Mutating an antibody against a Sphingomonas monooxygenase

The starting design is an antibody Fv whose heavy chain (HC) and light chain (LC) loops rest on the helices and loops of a putative quinol monooxygenase from Sphingomonas. All structures and outcomes here are unverified model predictions, not measurements. Residues are numbered sequentially along each chain, without an antibody numbering scheme.

Target: MPVKIVAFLTPKPGREADLDTAVRAAVAGARTEPGNLRYDAWREKDGVRIVIDELYVDHDAVEAHRNAAHYIAFRGAAGDLLAGPPEVTVVEEIDVVA

Starting design: VH: EVQLQQSGAELVKPGASVKLSCTSSGFSITYAEIQWVKQRPEEGLEWIGRIKPYRSIIKYDPKFQGKATITVDTSSNTAYLQLNSLTSEDTALYYCTRSEYKKYKLKEYWGQGTLVTVSA VL: DIQMTQSPASLSASVGETVTITCRASGNIYPGISWFQQKQGKSPQLLVYSASKLADGVPSRFSGSGSGTQYSLKINSLQPEDFGTYYCQHIGENSATFGGGTKLEIK

In silico complex, binder last:
Amino acid sequence: MPVKIVAFLTPKPGREADLDTAVRAAVAGARTEPGNLRYDAWREKDGVRIVIDELYVDHDAVEAHRNAAHYIAFRGAAGDLLAGPPEVTVVEEIDVVA
Amino acid sequence: EVQLQQSGAELVKPGASVKLSCTSSGFSITYAEIQWVKQRPEEGLEWIGRIKPYRSIIKYDPKFQGKATITVDTSSNTAYLQLNSLTSEDTALYYCTRSEYKKYKLKEYWGQGTLVTVSA
Amino acid sequence: DIQMTQSPASLSASVGETVTITCRASGNIYPGISWFQQKQGKSPQLLVYSASKLADGVPSRFSGSGSGTQYSLKINSLQPEDFGTYYCQHIGENSATFGGGTKLEIK
């Protein structure tokens, strides 16, 4: 069963460009993961948040992501860049085109 | 258990093309990552490229851009490697691989290899 | 493009010895490097991934380490079945690179 995750990252004021750089590295790393089906970063149009659109083949793939060295590196860097904890939501399908 | 079965050996003439196949058992390759690797006789491993079929994301090593074409047929659970404009330097063993995580551990499966011999 | 320089190219060692094989990356990489063993006439087999994690079924005498640009595979107490060729590999978003290989001969 695929696992869908949506995450919101709020940068500290003045750290928006630094967060963009860290996010781009995290995206590059996530896309090397065999069980990752999607890892795309979006910017909130009328705000500062970054939205991460993630899809994994199963829960094993999610756990592999959370234990990956590039993810751990991102979490380490992000602690100084974020205004608060990431908002992470695991969601279920209501109506999705495959 | 995943197994990768590759097509049989090929004997081809210079200038021709060849299409190799790699059929996977187990879960659908739609969600898999498939890689192709070249090994010339008595030489090391060279990465050719990979495909993630779900979004049709394909990457090639620059040395194989234009030489190799990677495709998939998800209905037959088969990945393909096409090699064009064959020369003697294309004589090699070609492997496919499939990678996935199970219980937090990376599983990597290799096919048996397909020998391509380019002979005048 | 990241190049992987593997050394030594060949190595001769006796059963019971400990050997170390190294790979140097041309630039900083994530510590997601893999190590493979290839016995003559066989497909490569994964030994180590994520720099230091052992694949299933791999004896604990194998260990991987490293970060940044330098990575190593260590084989403690060599056994006769360890004869073969070893490769490192880095996989990035857009490409992957194998090291040149190390042929390990038991003597």

HC Glu33, Ser99 and Tyr101 gather around target Pro34, while HC Lys52 hydrogen-bonds to the neighboring target backbone. HC Tyr31 and Tyr54 cover a hydrophobic patch around target Leu37. On the other side, LC Tyr30 meets target His70 and LC Glu93 pairs with target Arg31.

LC Ile91 grazes target Thr32, and LC Glu93 lies against target Ala28 and Arg31. Does LC Ile91Phe + Glu93Phe strengthen binding?

No, predicted binding is far weaker, and the model finds no reliable placement. Losing the salt bridge to Arg31 or crowding the loop with rings could be responsible.

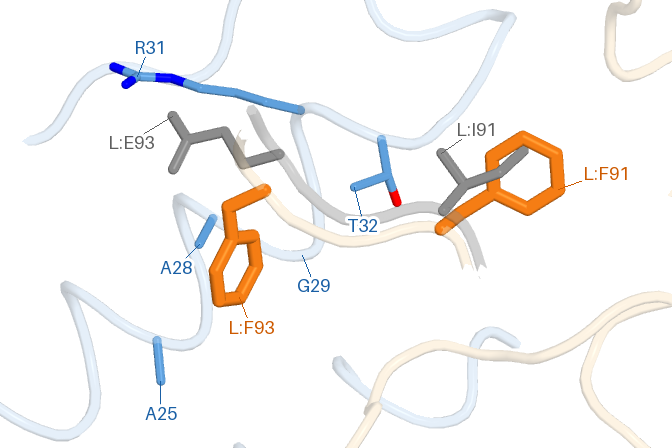
LC Ile91Phe + Glu93Phe near target Ala28, Arg31 and Thr32, with old side chains gray, new ones orange and target residues blue. The close-ups each come from a single predicted structure, whose polar contacts are dashed; the discussion ignores those that don't recur across predictions.

HC Arg55 sits near the like-charged target Arg38, and LC Gly92 brushes target Thr32. Would you expect HC Arg55Lys + LC Gly92Ser to push affinity up or down?

Far down, by prediction, with no dependable pose. Lysine keeps the positive charge, so suspicion falls more on adding a side chain at LC 92.

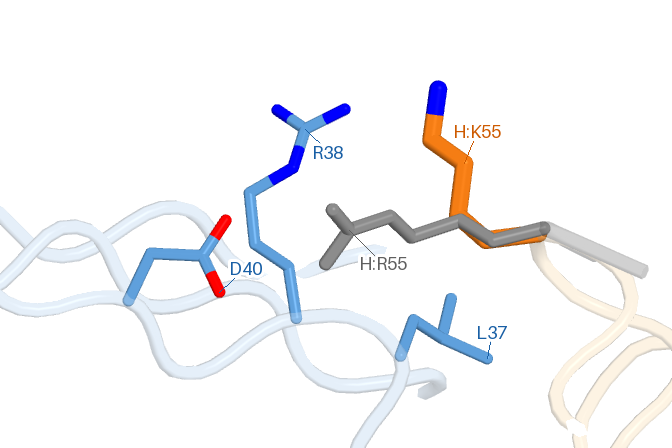
HC Arg55Lys near target Leu37, Arg38 and Asp40.

HC Tyr54 covers target Leu37 and Leu55, and HC Tyr104 rests on target Glu63. Is HC Tyr54Ser + Tyr104Pro worse at binding than the starting design?

Yes, it is predicted to be much worse, and its position is uncertain. Serine probably leaves the leucines uncovered, and proline may distort the third HC loop.

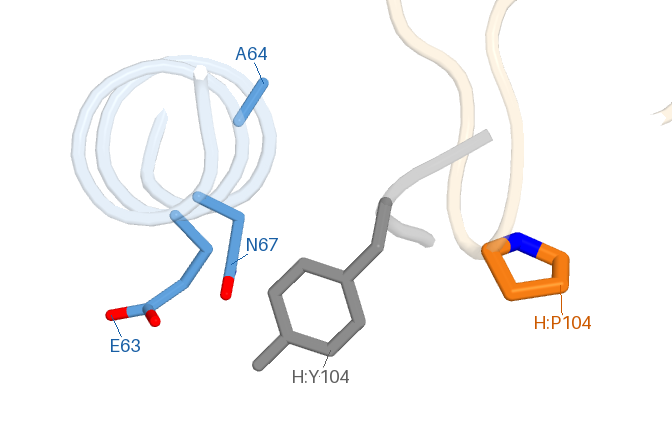
HC Tyr104Pro near target Glu63, Ala64 and Asn67.

HC Arg55 still neighbors target Arg38, and HC Ser99 touches target Pro34. Does HC Arg55Lys + Ser99Val strengthen binding?

Yes, modelled binding improves, and both mutations are kept. Lys55 lightly touches target Leu55, Val97 and Ala98, while Val99 stays on Pro34. HC Tyr54 gains target Pro2, and HC Ile57 gains target Leu37. Valine plausibly suits the nonpolar proline ring, and repulsion from Arg38 may ease, but the two contributions cannot be separated.

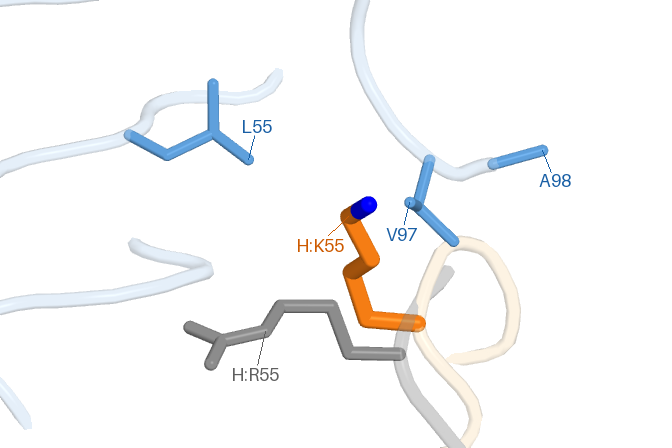
HC Arg55Lys with target Leu55, Val97 and Ala98.

HC Arg50 skims target Arg31, while HC Lys52 bonds to the backbone of target Glu33 and Asn36. Which way does HC Arg50Asp + Lys52Leu move affinity?

Sharply down in the prediction, leaving no trustworthy pose. Leucine's side chain cannot donate lysine's hydrogen bonds, a likely cost, though the charge reversal at HC 50 may also matter.

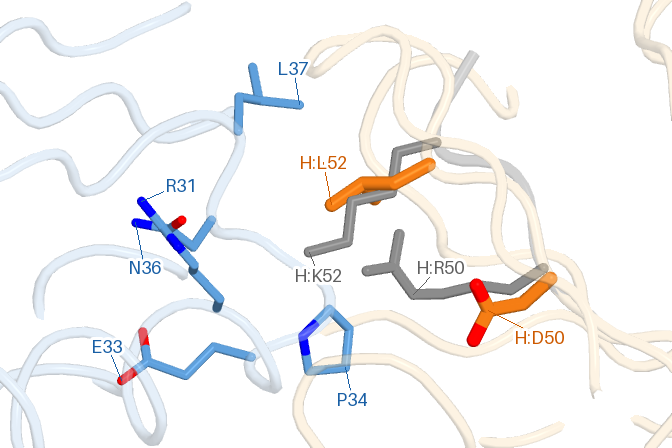
HC Arg50Asp + Lys52Leu near target Arg31, Glu33, Pro34 and Asn36.

HC Glu33 contacts target Pro34, and HC Tyr101 spans target Pro34, Asp60 and Ala64. Is HC Glu33Leu + Tyr101Asn a poorer binder than the best design so far?

Yes, far poorer as computed, and the model cannot dock it with confidence. Both mutations alter the surroundings of Pro34, so either could be at fault.

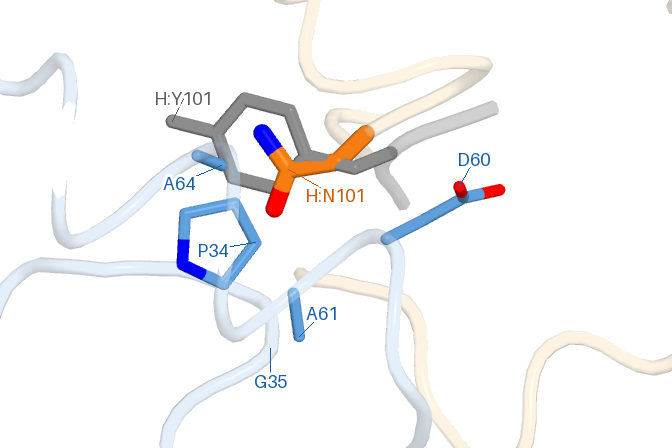
HC Tyr101Asn near target Pro34, Asp60 and Ala64.

HC Tyr31 lies on target Pro2 and Val57, and LC Pro31 on target Thr32 and His70. Does HC Tyr31Arg + LC Pro31Gly tighten binding?

Yes, binding is predicted to strengthen, and both mutations carry forward. Arg31 lies along target Met1 and Val57 and hydrogen-bonds to the Val57 backbone. HC Tyr54 also reaches Val57, while LC Gly31 only grazes target Ala69. Arginine's long stem and polar tip seem to suit this edge, although glycine may help by freeing its loop.

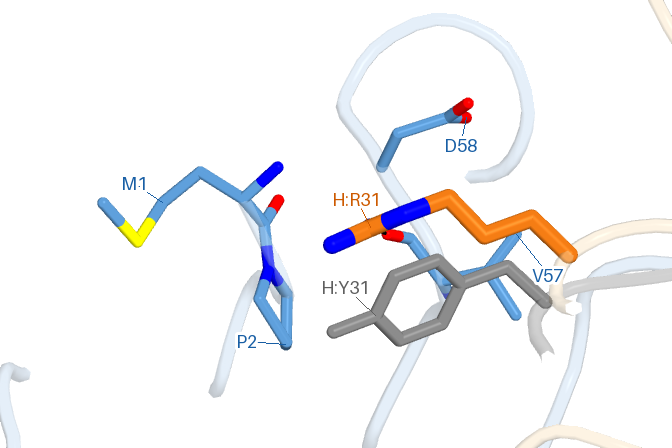
HC Tyr31Arg with target Met1, Pro2, Val57 and Asp58.

HC Arg31 now holds target Met1 and Val57, and LC Gly92 remains just within reach of target Thr32. Does HC Arg31Gly + LC Gly92Thr send affinity up or down?

Down, according to the model. HC Gly31 hardly reaches Val57, HC Tyr54 loses that residue, and Thr92 adds no real contact. The missing arginine packing and hydrogen bond probably contribute.

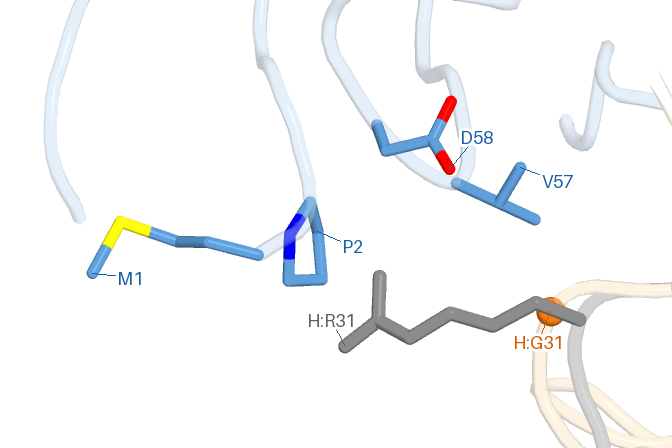
HC Arg31Gly with target Met1, Pro2, Val57 and Asp58.

HC Tyr101 leans on target Pro34 and Ala64, and HC Tyr104 on target Glu63. Is HC Tyr101Ser + Tyr104Lys worse at binding than the best design so far?

No, it is predicted to be better, and both mutations stay. Ser101 only skims target Asp60 and Ala64, Lys104 keeps the Glu63 contact, and HC Leu106 settles onto Pro34. Serine may make room for that leucine, and lysine should complement the acidic helix, though no salt bridge appears. Since Tyr101 is dispensable here, Glu33Leu becomes the stronger suspect in the design with Tyr101Asn.

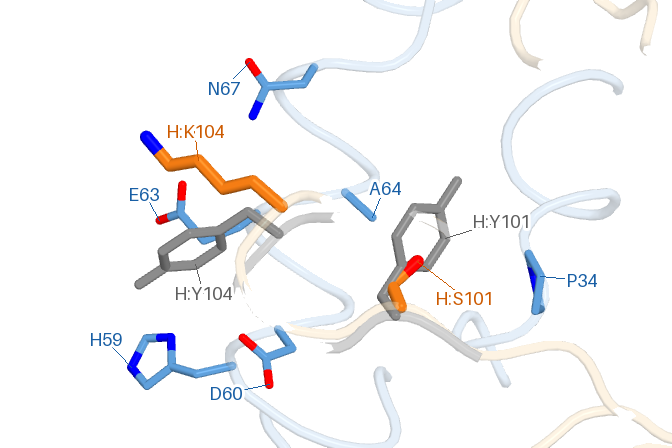
HC Tyr101Ser + Tyr104Lys with target Pro34, Asp60, Glu63 and Ala64.

LC Ser50 brushes target Ala68 and Ala69, and LC Gly92 brushes target Thr32. Does LC Ser50Thr + Gly92Ala strengthen binding?

No, computed binding falls greatly. Both new residues remain marginal, yet HC Leu106 leaves target Pro34, and LC Tyr30 loses target Ala25 and its backbone bond to target His70. Even added methyl groups may disturb how the loops sit.

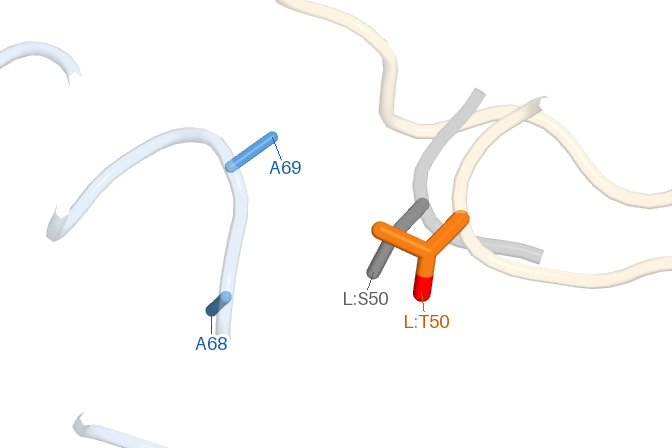
LC Ser50Thr with target Ala68 and Ala69.

HC Arg31 bonds to the backbone of target Val57, whereas LC Gly32 has no lasting target contact. What is your guess for HC Arg31Tyr + LC Gly32Val, higher affinity or lower?

Much lower, the model suggests, with no settled pose. Tyrosine probably forfeits the hydrogen bond, but earlier designs docked with it, so the valine or the changed surroundings may share the blame.

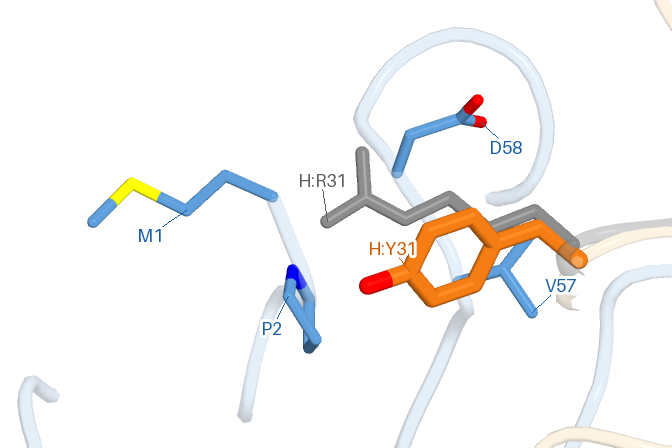
HC Arg31Tyr near target Met1, Pro2, Val57 and Asp58.

HC Arg31 rests on target Met1 and Val57, and HC Glu33 on target Pro34. Does HC Arg31Tyr + Glu33Asp bind less well than the best design so far?

Yes, far less well by prediction, and its placement is unreliable. Beyond the loss of arginine, aspartate keeps the charge but may be too short to reach Pro34.

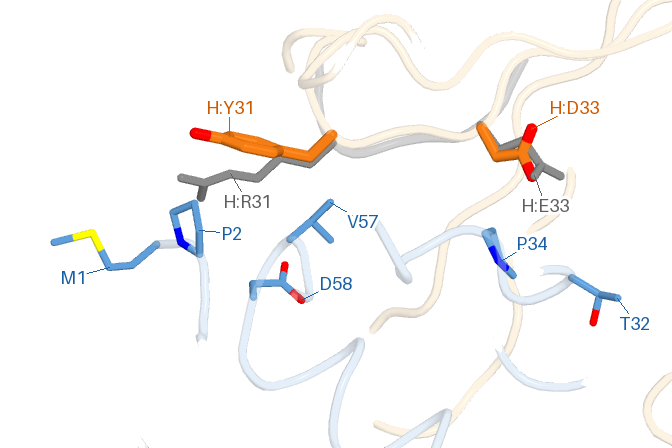
HC Arg31Tyr + Glu33Asp near target Met1, Pro34 and Val57.

HC Lys103 makes a backbone hydrogen bond to target Asp60, and LC Gly32 stays clear of the target. Does HC Lys103Asn + LC Gly32Val improve binding?

No, predicted binding weakens. Val32 gains target His70, but Asn103 loses the hydrogen bond and HC Lys104 slips off target Glu63. Removing a positive charge beside this acidic helix may loosen the loop.

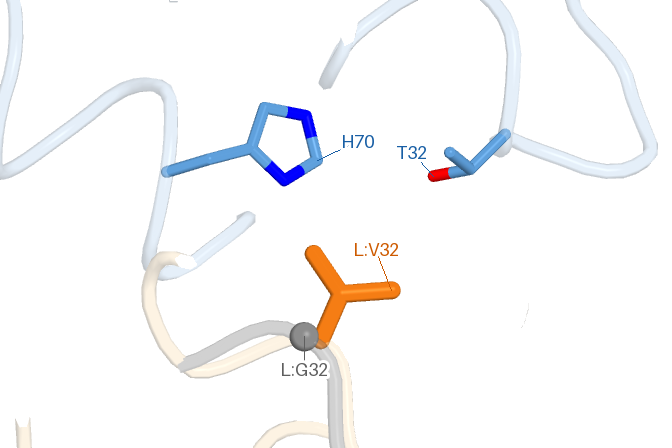
LC Gly32Val with target Thr32 and His70.

LC Lys53 hydrogen-bonds to the backbone of target Asn67, and LC Gly92 lies at the fringe of target Thr32. Does LC Lys53Arg + Gly92Leu raise or lower affinity?

It lowers modelled affinity a great deal. Arg53 keeps the bond and adds packing on Asn67, while Leu92 gains nothing. Hydrogen bonds vanish between HC Lys52 and target Arg31, HC Lys103 and target Asp60, and LC Tyr30 and target His70. Every design replacing Gly92 has lost ground, which hints that the loop needs glycine's flexibility, though it was never changed alone.

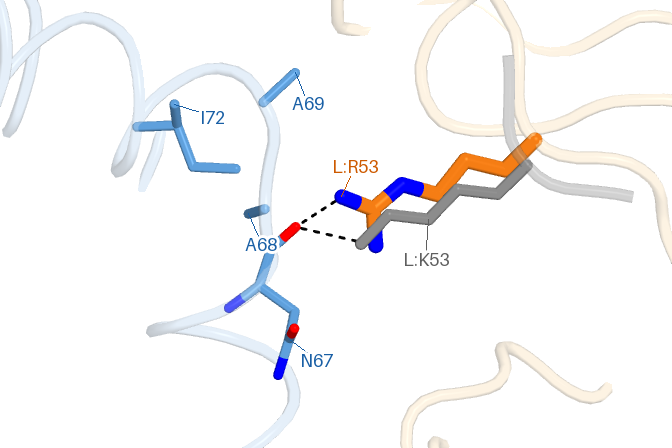
LC Lys53Arg with target Asn67, Ala68 and Ala69.

LC Ile91 sits lightly by target Thr32, and LC Glu93 forms its salt bridge with target Arg31. Is LC Ile91Tyr + Glu93Arg worse at binding than the best design so far?

Yes, it is expected to be far worse, and no convincing pose emerges. Arginine facing Arg31 probably turns attraction into repulsion, and a ring at LC 91 may again be too bulky.

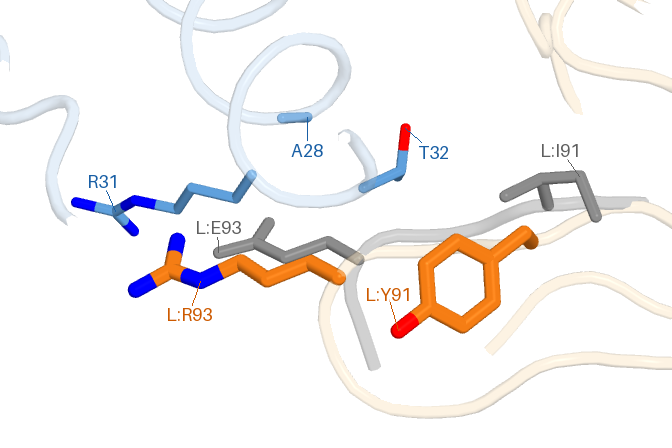
LC Ile91Tyr + Glu93Arg near target Ala28, Arg31 and Thr32.

HC Val99 presses on target Pro34, while LC Tyr30 touches target Ala25 and His70 and shares a backbone hydrogen bond with the latter. Does HC Val99Asn + LC Tyr30Phe strengthen binding?

No, predicted binding is much weaker, and the antibody shifts. Asn99 loses steady contact, and Phe30 retains only Ala25. HC Leu106 leaves Pro34, and the hydrogen bonds to target Val57 and Asp60 disappear. Polar asparagine may fit Pro34 poorly, though the missing tyrosine hydroxyl could also matter.

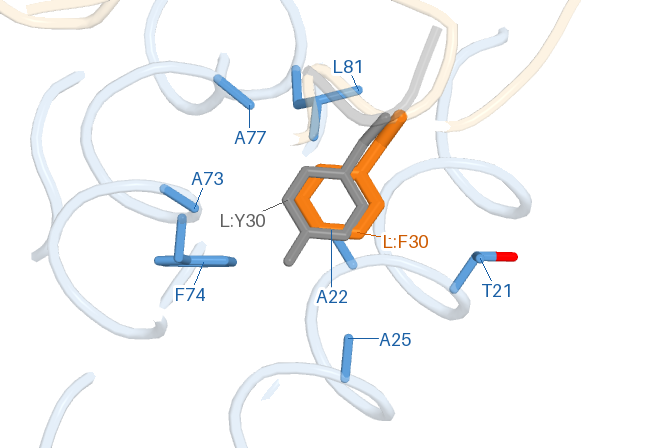
LC Tyr30Phe near target Ala22, Ala25, Ala73 and Phe74.

HC Tyr54 covers target Pro2, Leu37 and Val57, and HC Val99 covers target Pro34. Will HC Tyr54Ser + Val99Ala move affinity up or down?

Steeply down, as computed, without a credible pose. Shrinking both side chains likely strips packing from both hydrophobic sites.

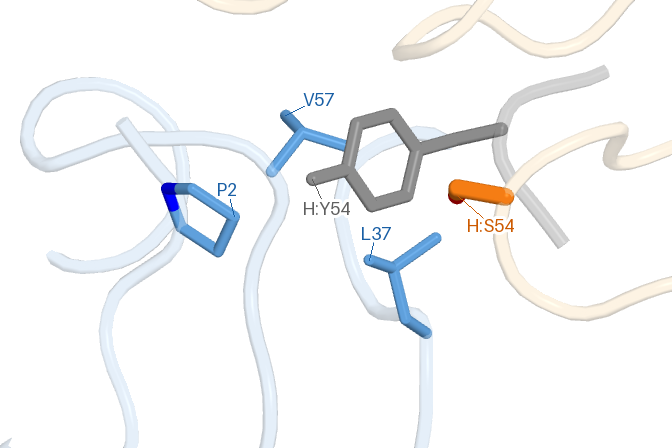
HC Tyr54Ser near target Pro2, Leu37 and Val57.

The best design overall carries HC Tyr31Arg + Arg55Lys + Ser99Val + Tyr101Ser + Tyr104Lys and LC Pro31Gly. It is predicted to bind far better than the starting design, with moderate confidence in its interface.

Final design: VH: EVQLQQSGAELVKPGASVKLSCTSSGFSITRAEIQWVKQRPEEGLEWIGRIKPYKSIIKYDPKFQGKATITVDTSSNTAYLQLNSLTSEDTALYYCTRVESKKKKLKEYWGQGTLVTVSA VL: DIQMTQSPASLSASVGETVTITCRASGNIYGGISWFQQKQGKSPQLLVYSASKLADGVPSRFSGSGSGTQYSLKINSLQPEDFGTYYCQHIGENSATFGGGTKLEIK

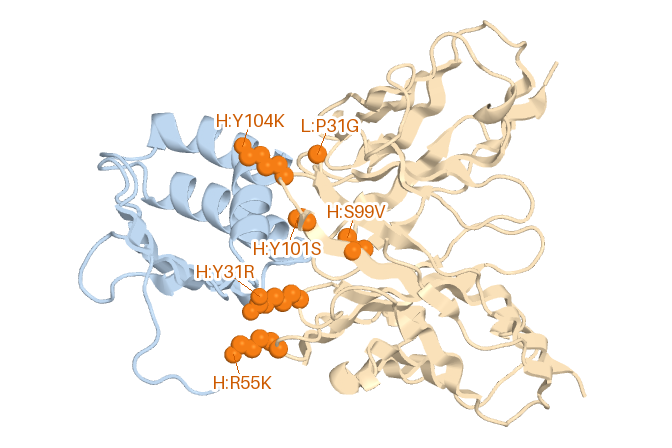
The final complex, with the target pale blue, the binder pale orange and side chains that differ from the start as orange spheres.

Because the mutations came in pairs, preferences at single positions remain inferences. The predictions favor surrounding target Pro34 with nonpolar HC Val99 and Leu106 and full-length Glu33, with a small residue at HC 101. Around target Leu37 and Val57, they favor an aromatic ring at HC 54, supported by Lys55 and Ile57.

They also favor long, basic hydrogen-bond donors facing the target backbone: HC Arg31 at Val57, HC Lys52 at Arg31, Glu33 and Asn36, and LC Lys53 at Asn67. Lysines at HC 103 and 104 suit target Asp60 and Glu63, acidic LC Glu93 complements target Arg31, and LC Tyr30 holds target Ala25 and His70.

The predictions argue against shrinking HC 31 or 54, replacing HC Val99 with asparagine or alanine, removing the LC 93 charge, putting rings at LC 91, or adding side chains at LC 32 and 92.